# Nanobody substitutions against a DUF1499 protein

A lone tryptophan sits among the β-strands of this site, sharing the surface with an arginine, several acidic side chains and some hydrophobic ones. The target is a DUF1499 domain-containing protein from Mycoplasmatota, and the binder is a nanobody.

Target: MPIYRTQDSHKDPKLQTKWYQNDYKESVAAVMTILKNFGFTLKHQDDNFGEFIFERKGDTLDVRVISLQRKQTAIDFNFNVSNFFDFGRGKQVISELYQRLDKMLTQRKFV

Starting binder: DVQLQASGGGSVQAGGSLRLSCVASQNISGFTNMGWYRQVPGSQRERVALIYSGLTGYAGSVEGRFTISRDNAKNSIYLQMNNLKPEDSAVYYCRAYAGRAYWGQGTQVTVSS

The two are predicted to dock like this:
């Protein structure tokens, strides 16, 4: 089953970590809104560590919302797609999630 | 399964320094989420320092005094604690996240006036 992971050093730009000039609570609120609109159901939330698990029809989406300081918050995904014949659709979902986050949050432009 | 072993705690006078170490049982080069947390009795664990995707973050109360670092060749992360204050006294825990949380055993830090 395909797994799509975002990370800061990822070779594919669509799977690179996005950083935002927003605080933790703002960023979580945006994540919750966007994922609900994509049909995901929250299954686990741990605000002490910024860790969330969502599910949608057998798909599992792990979300990390990590604030290192005020106005410096990373959002990362691990998306486990249950469909064996995915053909890159999981990557497109992540790209769309980030596009929606970019509209609700302020992207941090730095190194 | 990852096992973490924290060490380096002890008793020091205010203004002193300590260096905490956390050794992993497996290669940590792929871990992007590692940090140090502390707990005083009666409180929840609080984040002290974090390495996330190669960047570092600190609690405001320790910024400028504490430095988190990692050495992948030794499978270790460290917390250098300088200019220690009595309010830094706590049990310190290292944590790594890789699909799930892994915790080290605590190491006690006690800072006397």
């Amino acid at each position: 089953m395909p797994i799509y992971r975002t990370q800061d050093s990822h070779k594919d730009p669509k799977l690179q970590t996005k950083w935002y000039q927003n605080d933790y609570k703002e960023s979580v609120a945006a994540v919750m809104t966007i994922l609900k609109n994509f049909g995901f159901t929250l299954k686990h939330q741990d605000d002490n560590f910024g860790e969330f698990i969502f599910e949608r029809k057998g798909d599992t989406l792990d979300v990390r919302v990590i604030s290192l300081q005020r106005k410096q918050t990373a959002i990362d995904f691990n998306f486990n797609v249950s469909n064996f014949f995915d053909f890159g659709r999981g990557k497109q979902v992540i790209s769309e999630l980030y596009q929606r986050l970019d509209k609700m949050l302020t992207q941090r432009k730095f190194v | 399964d990852v096992q973490l072993q924290a060490s380096g705690g002890g008793s020091v006078q205010a203004g002193g320094s300590l260096r905490l170490s956390c050794v992993a049982s497996q290669n940590i080069s792929g871990f992007t989420n590692m940090g140090w947390y502390r707990q005083v009795p009666g409180s929840q664990r609080e984040r002290v320092a974090l390495i996330y995707s190669g960047l570092t973050g600190y609690a405001g109360s320790v910024e400028g005094r504490f430095t988190i670092s990692r050495d992948n060749a030794k499978n270790s992360i460290y917390l250098q604690m300088n200019n220690l204050k009595p309010e830094d006294s706590a049990v310190y825990y290292c944590r790594a996240y890789a699909g799930r949380a892994y915790w080290g055993q605590g190491t006690q830090v006690t800072v006397s006036s």

Every structure and outcome here is a computed prediction, with no assay behind it. Numbering is sequential along each chain, not an antibody scheme. Each variant modifies the incumbent, meaning the best binder so far.

## p.Asn33Asp/p.Ala98Arg

Asn33 in CDR1 grazes target Ile66, while Ala98 in CDR3 has no lasting contact. If we introduce both substitutions, we see tighter predicted binding, and both carry forward. Asp33 forms a salt bridge with target Arg64. Arg98 finds no partner, so that charge pair is the likelier cause.

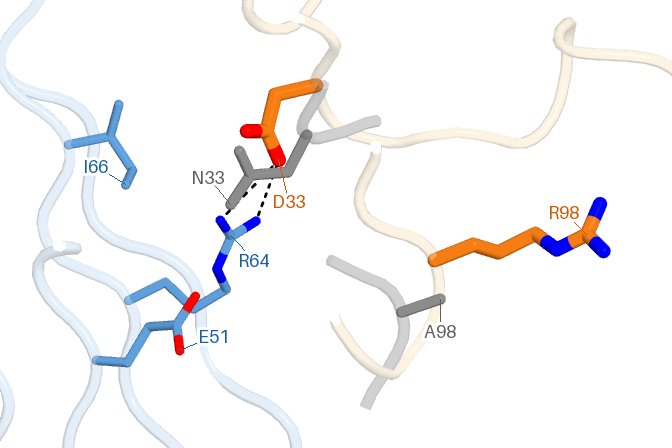
Binder p.Asn33Asp/p.Ala98Arg, with old side chains gray, new ones orange, and target Glu51, Arg64 and Ile66 blue. In every panel, a dashed line is a polar contact in that particular model; the text follows the consensus of the predictions, so the two can differ.

## p.Ser53Asn/p.Thr56Trp/p.Gly57Thr

In CDR2, Ser53 rests against target Asp8, and Thr56 and Gly57 brush target Leu68. Predicted binding drops sharply, so the incumbent stays. Asn53 still meets Asp8, Trp56 has no steady partner, and Thr57 packs against Leu68 and hydrogen-bonds to its backbone. Binder Leu50 loses Leu68, perhaps a poor trade.

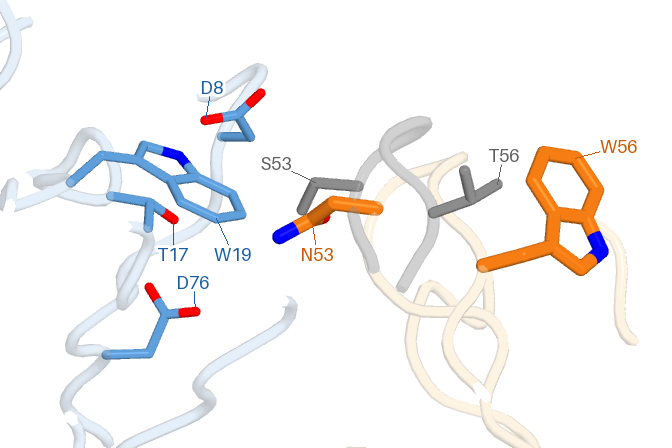
p.Ser53Asn/p.Thr56Trp with target Asp8 and Trp19.

## p.Asp33Glu/p.Tyr52Glu

Asp33 pairs with target Arg64. Tyr52 in CDR2 covers target Trp19, Ile66, Leu68 and Ala74 and hydrogen-bonds to Asp76. If you make both glutamate, computed binding goes far down, and no reliable pose emerges. A carboxylate probably suits that largely hydrophobic patch poorly.

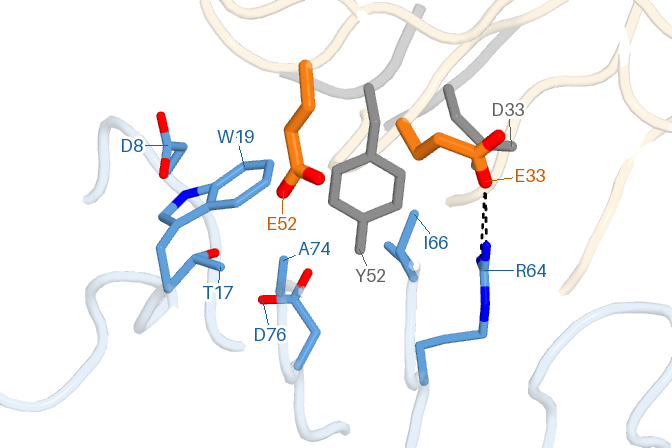
p.Asp33Glu/p.Tyr52Glu with target Trp19, Arg64 and Asp76.

## p.Tyr52Phe/p.Ser53Ile/p.Tyr97His

Tyr52 fills that same patch, Ser53 meets target Asp8, and Tyr97 in CDR3 leans on target Arg64. With all three replaced, we see much looser predicted binding. The pose is too uncertain to assign blame, though phenylalanine lacks the hydroxyl that bonded to target Asp76.

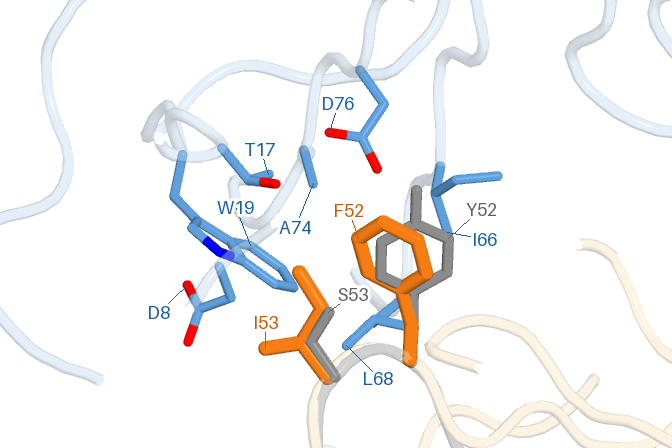
p.Tyr52Phe/p.Ser53Ile with target Asp8, Trp19 and Asp76.

## p.Tyr97Asp

Here only Tyr97, lying against target Arg64, changes. Given aspartate, modelled binding drops. Asp97 gains a salt bridge to Arg64 but sits near target Glu51, so repulsion and lost ring packing probably outweigh the gain.

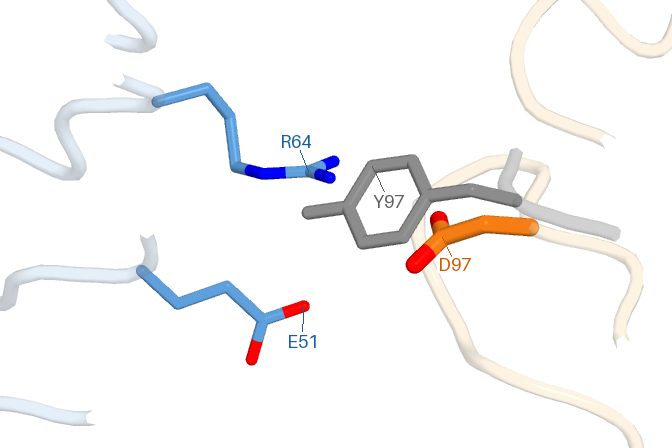
p.Tyr97Asp with target Glu51 and Arg64.

## p.Tyr52Val

Tyr52 spans the hydrophobic patch and bonds to target Asp76. If you shrink it to valine, predicted binding goes down. Val52 retains only target Trp19, and the lost packing and hydrogen bond plausibly explain the cost.

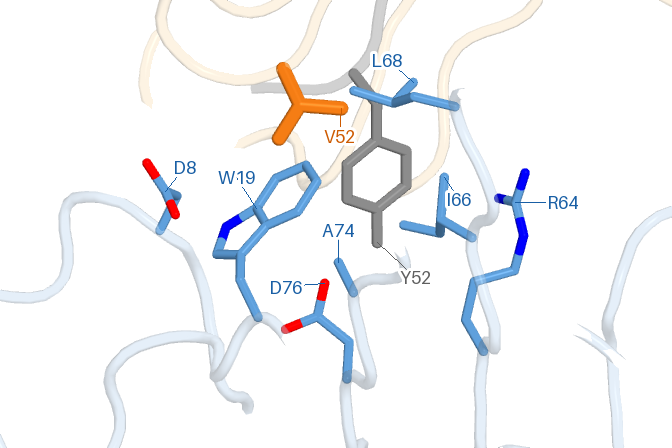
p.Tyr52Val with target Trp19, Ile66 and Asp76.

## p.Leu55Lys

Leu55 in CDR2 touches target Trp19 and Leu68. If we introduce lysine, we see tighter computed binding and have a new incumbent. Lys55 lies against target Trp19 and Phe110, and binder Tyr97 regains target Glu51. Lysine may fit because its long chain packs on rings while its charge favors aromatic faces.

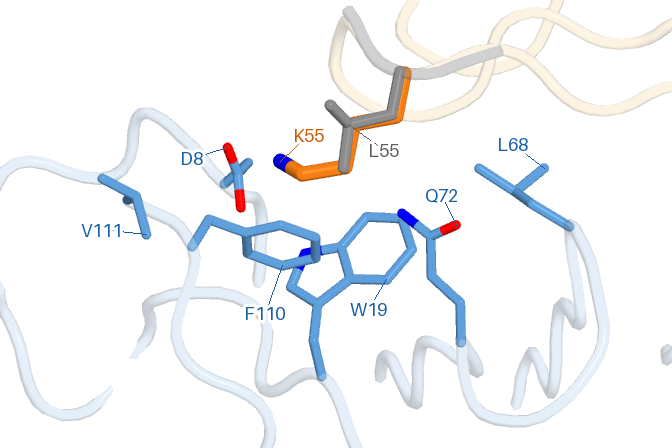
p.Leu55Lys with target Asp8, Trp19 and Phe110.

## p.Gly30Ile/p.Tyr52Val/p.Arg95Gln

Gly30 in CDR1 has no steady contact, and Tyr52 still occupies the hydrophobic patch. Arg95 in CDR3 touches target Phe49 and pairs with Glu51, but lies near the target's positive Arg64. Predicted binding rises, and all three substitutions are kept.

The pose shifts. Ile30 grazes target Gln7, Val52 touches Trp19, and Gln95 hydrogen-bonds to Arg64. Binder Ser29, Thr32 and Ser53 gain interactions with target Gln7, Asp76 and Asp8, respectively. Since Val52 alone is unfavorable in the earlier background, context seems to matter: relieved repulsion and the new seating may compensate.

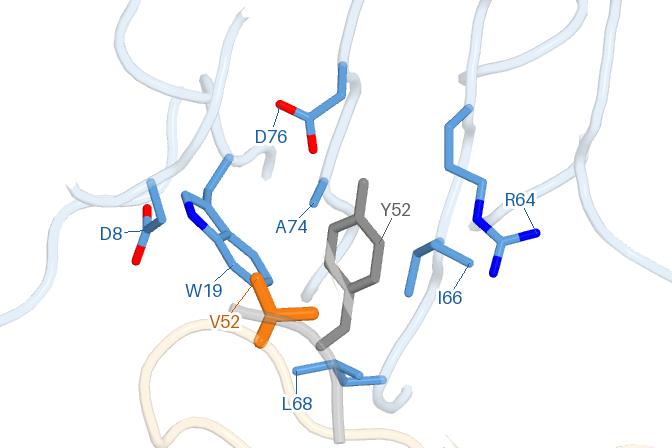
p.Tyr52Val with target Trp19, Arg64 and Asp76.

## p.Asp33Leu

Asp33 holds the salt bridge to target Arg64. If you make it leucine, modelled binding goes down steeply. Leu33 reaches target Ile66, but the bridge disappears, as do the new contacts of binder Ser29 and Thr32. This single substitution suggests that the charge pair anchors CDR1.

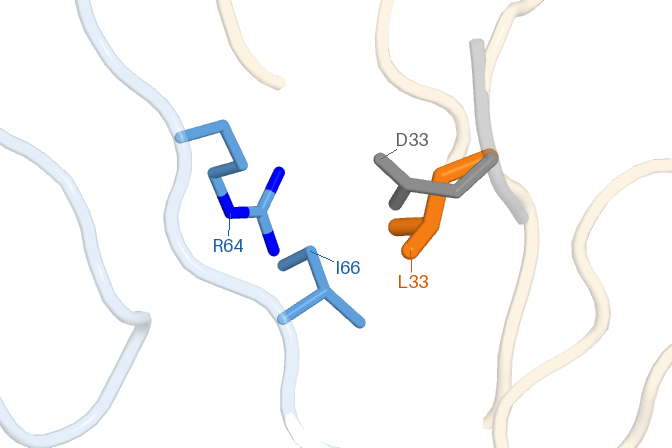
p.Asp33Leu with target Arg64 and Ile66.

## p.Tyr97Glu

Tyr97 lies across target Glu51 and Arg64. With glutamate, we see far looser predicted binding and no dependable pose. As with aspartate, losing the ring and bringing an acid toward Glu51 may be responsible.

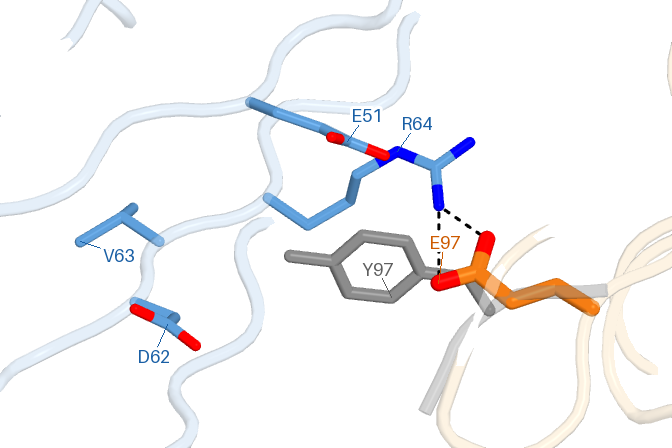
p.Tyr97Glu with target Glu51, Asp62 and Arg64.

## p.Lys55Leu/p.Gly57Ser

Lys55 now forms a salt bridge with target Asp8 besides touching Trp19 and Phe110, and Gly57 skims target Leu68. Computed binding, given this pair, drops heavily. Leu55 keeps Trp19 but exchanges Asp8 and Phe110 for Leu68, whose backbone bonds to Ser57. Losing the salt bridge is a plausible cause, though replacing glycine could also hurt.

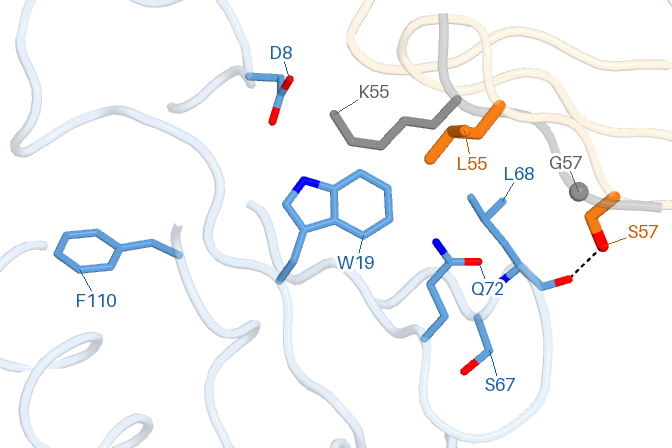
p.Lys55Leu/p.Gly57Ser with target Asp8, Leu68 and Phe110.

## p.Gly99Leu

Gly99 in CDR3 lightly contacts target Asp62 and Asn78. If you put leucine here, predicted binding goes down. Leu99 only brushes target Arg5 and Glu51, and the pose moves, separating binder Ser29, Thr32 and Tyr37 from target Gln7, Asp76 and Phe49. The added bulk seems to unseat the binder.

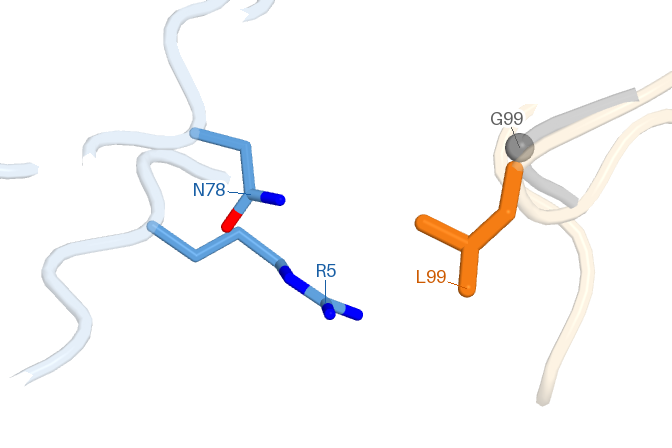
p.Gly99Leu with target Arg5 and Asn78, the old binder overlaid on the new pose.

## p.Ser53Ala/p.Tyr97Phe

Ser53 hydrogen-bonds to target Asp8, and Tyr97 rests on target Glu51 and Arg64. If we remove both hydroxyls, we see much looser modelled binding. Both positions keep their packing, but the bond to Asp8 is gone. That loss is the visible suspect, although either hydroxyl could matter.

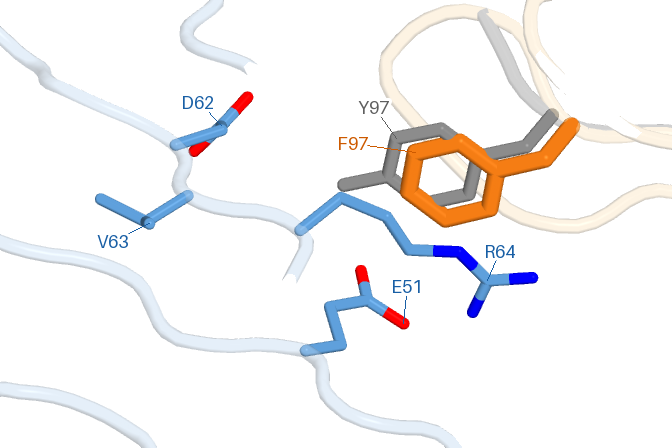
p.Tyr97Phe with target Glu51, Asp62 and Arg64.

## p.Asp33Trp/p.Lys55Arg

Asp33 and Lys55 pair with target Arg64 and Asp8, respectively. Predicted binding drops a long way. Arg55 preserves lysine's contacts, while Trp33 covers the hydrophobic patch and bonds to target Asp76. That packing apparently cannot repay losing the Arg64 bridge and contacts from binder Ser29 and Thr32.

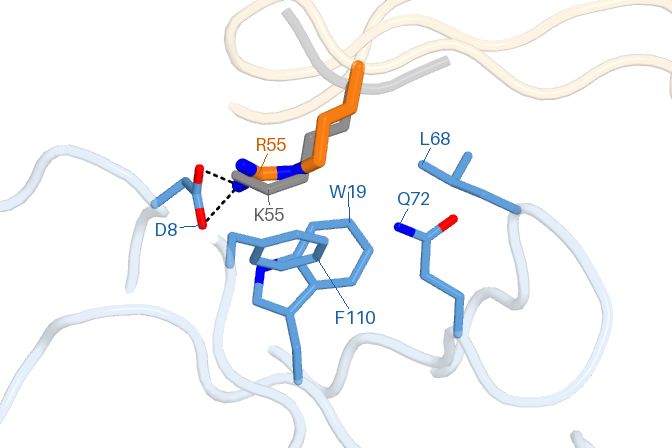
p.Lys55Arg with target Asp8, Trp19 and Phe110.

## p.Ser29Phe/p.Thr32Val

In CDR1, Ser29 hydrogen-bonds through its backbone to target Gln7, and Thr32 touches target Gln7 and Asp76. If you make both substitutions, computed binding goes up, and this becomes the incumbent. Phe29 keeps the backbone bond and Val32 keeps Asp76, while binder Tyr97 trades target Glu51 for a hydrogen bond to Asp62. These contacts do not clearly explain the gain.

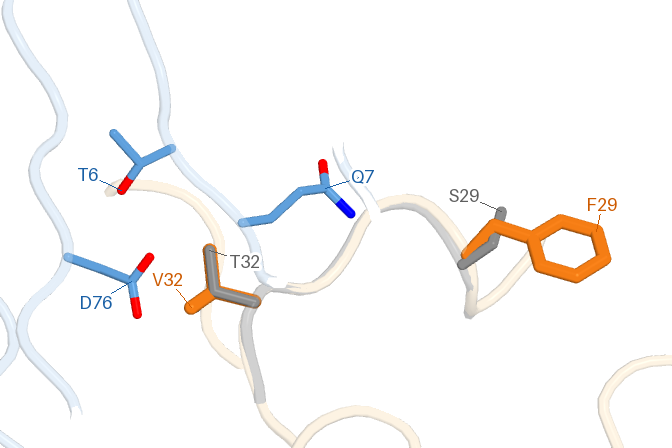
p.Ser29Phe/p.Thr32Val with target Thr6, Gln7 and Asp76.

## p.Ile30Leu/p.Asp33Asn/p.Leu50Tyr

Ile30 skims target Gln7, Asp33 engages target Arg64 and Ile66, and Leu50 in CDR2 sits against target Leu68. With these three replaced, we see far looser predicted binding and no trustworthy pose. Neutralizing Asp33 is a likely contributor, but it is not isolated here.

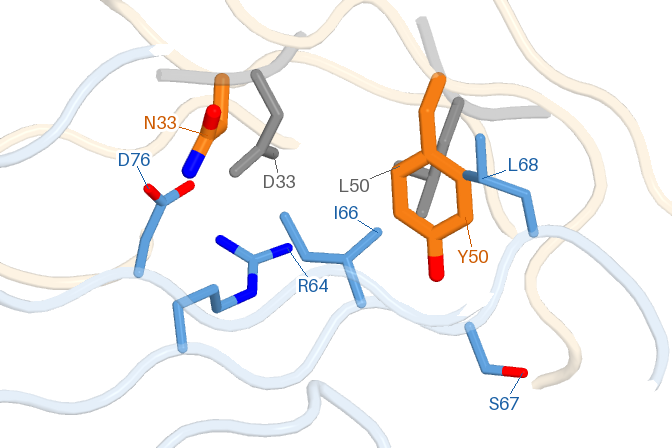
p.Asp33Asn/p.Leu50Tyr with target Arg64, Ile66 and Leu68.

## p.Gly57Pro/p.Arg98Met

Gly57 grazes target Leu68, and Arg98 now lies against target Arg5 despite their like charges. Modelled binding, given both substitutions, drops severely. There is no settled pose to interpret, though proline might distort CDR2.

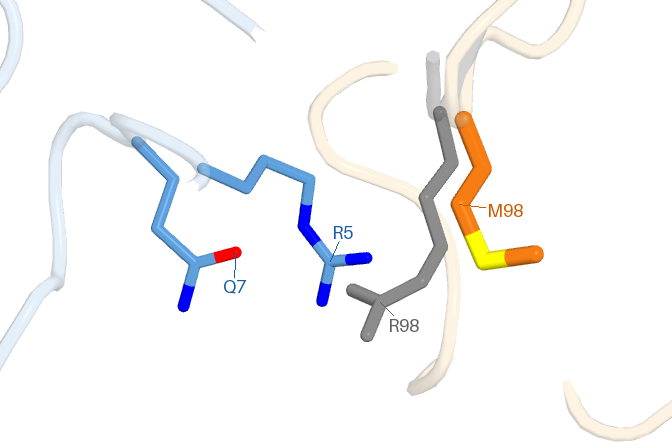
p.Arg98Met with target Arg5 and Gln7.

## What this target wants

The best design carries p.Ser29Phe/p.Gly30Ile/p.Thr32Val/p.Asn33Asp/p.Tyr52Val/p.Leu55Lys/p.Arg95Gln/p.Ala98Arg. It is predicted to bind far better than the start, with a confidently modelled interface.

Final binder: DVQLQASGGGSVQAGGSLRLSCVASQNIFIFVDMGWYRQVPGSQRERVALIVSGKTGYAGSVEGRFTISRDNAKNSIYLQMNNLKPEDSAVYYCQAYRGRAYWGQGTQVTVSS

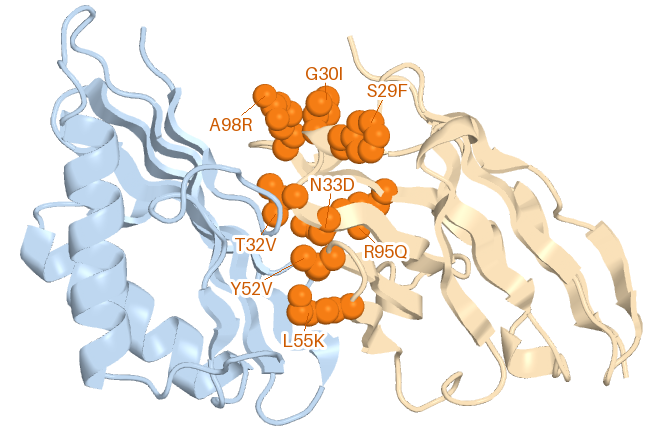
The final complex, with target pale blue, binder pale orange, and side chains that differ from the start as orange spheres.

The predictions favor aspartate at binder position 33 facing target Arg64, and lysine at 55 reaching target Asp8, Trp19 and Phe110. They also favor tyrosine at 97 against target Arg64 and Asp62, and probably a small hydrogen-bond donor at 53. Around these, binder Tyr37, Gln95, Tyr97, Ala101 and Trp103 gather on target Phe49, and Leu50 covers target Leu68.

Neutral Gln95 and small Val52 are favored as a set with Ile30, and Phe29 as a pair with Val32, so treat each group as a unit. The predictions argue against acids at 97, bulk at 99, and trading the Asp33 salt bridge for hydrophobic packing. An acid at 52 or a replacement for Gly57 also looks risky, though neither is tested alone.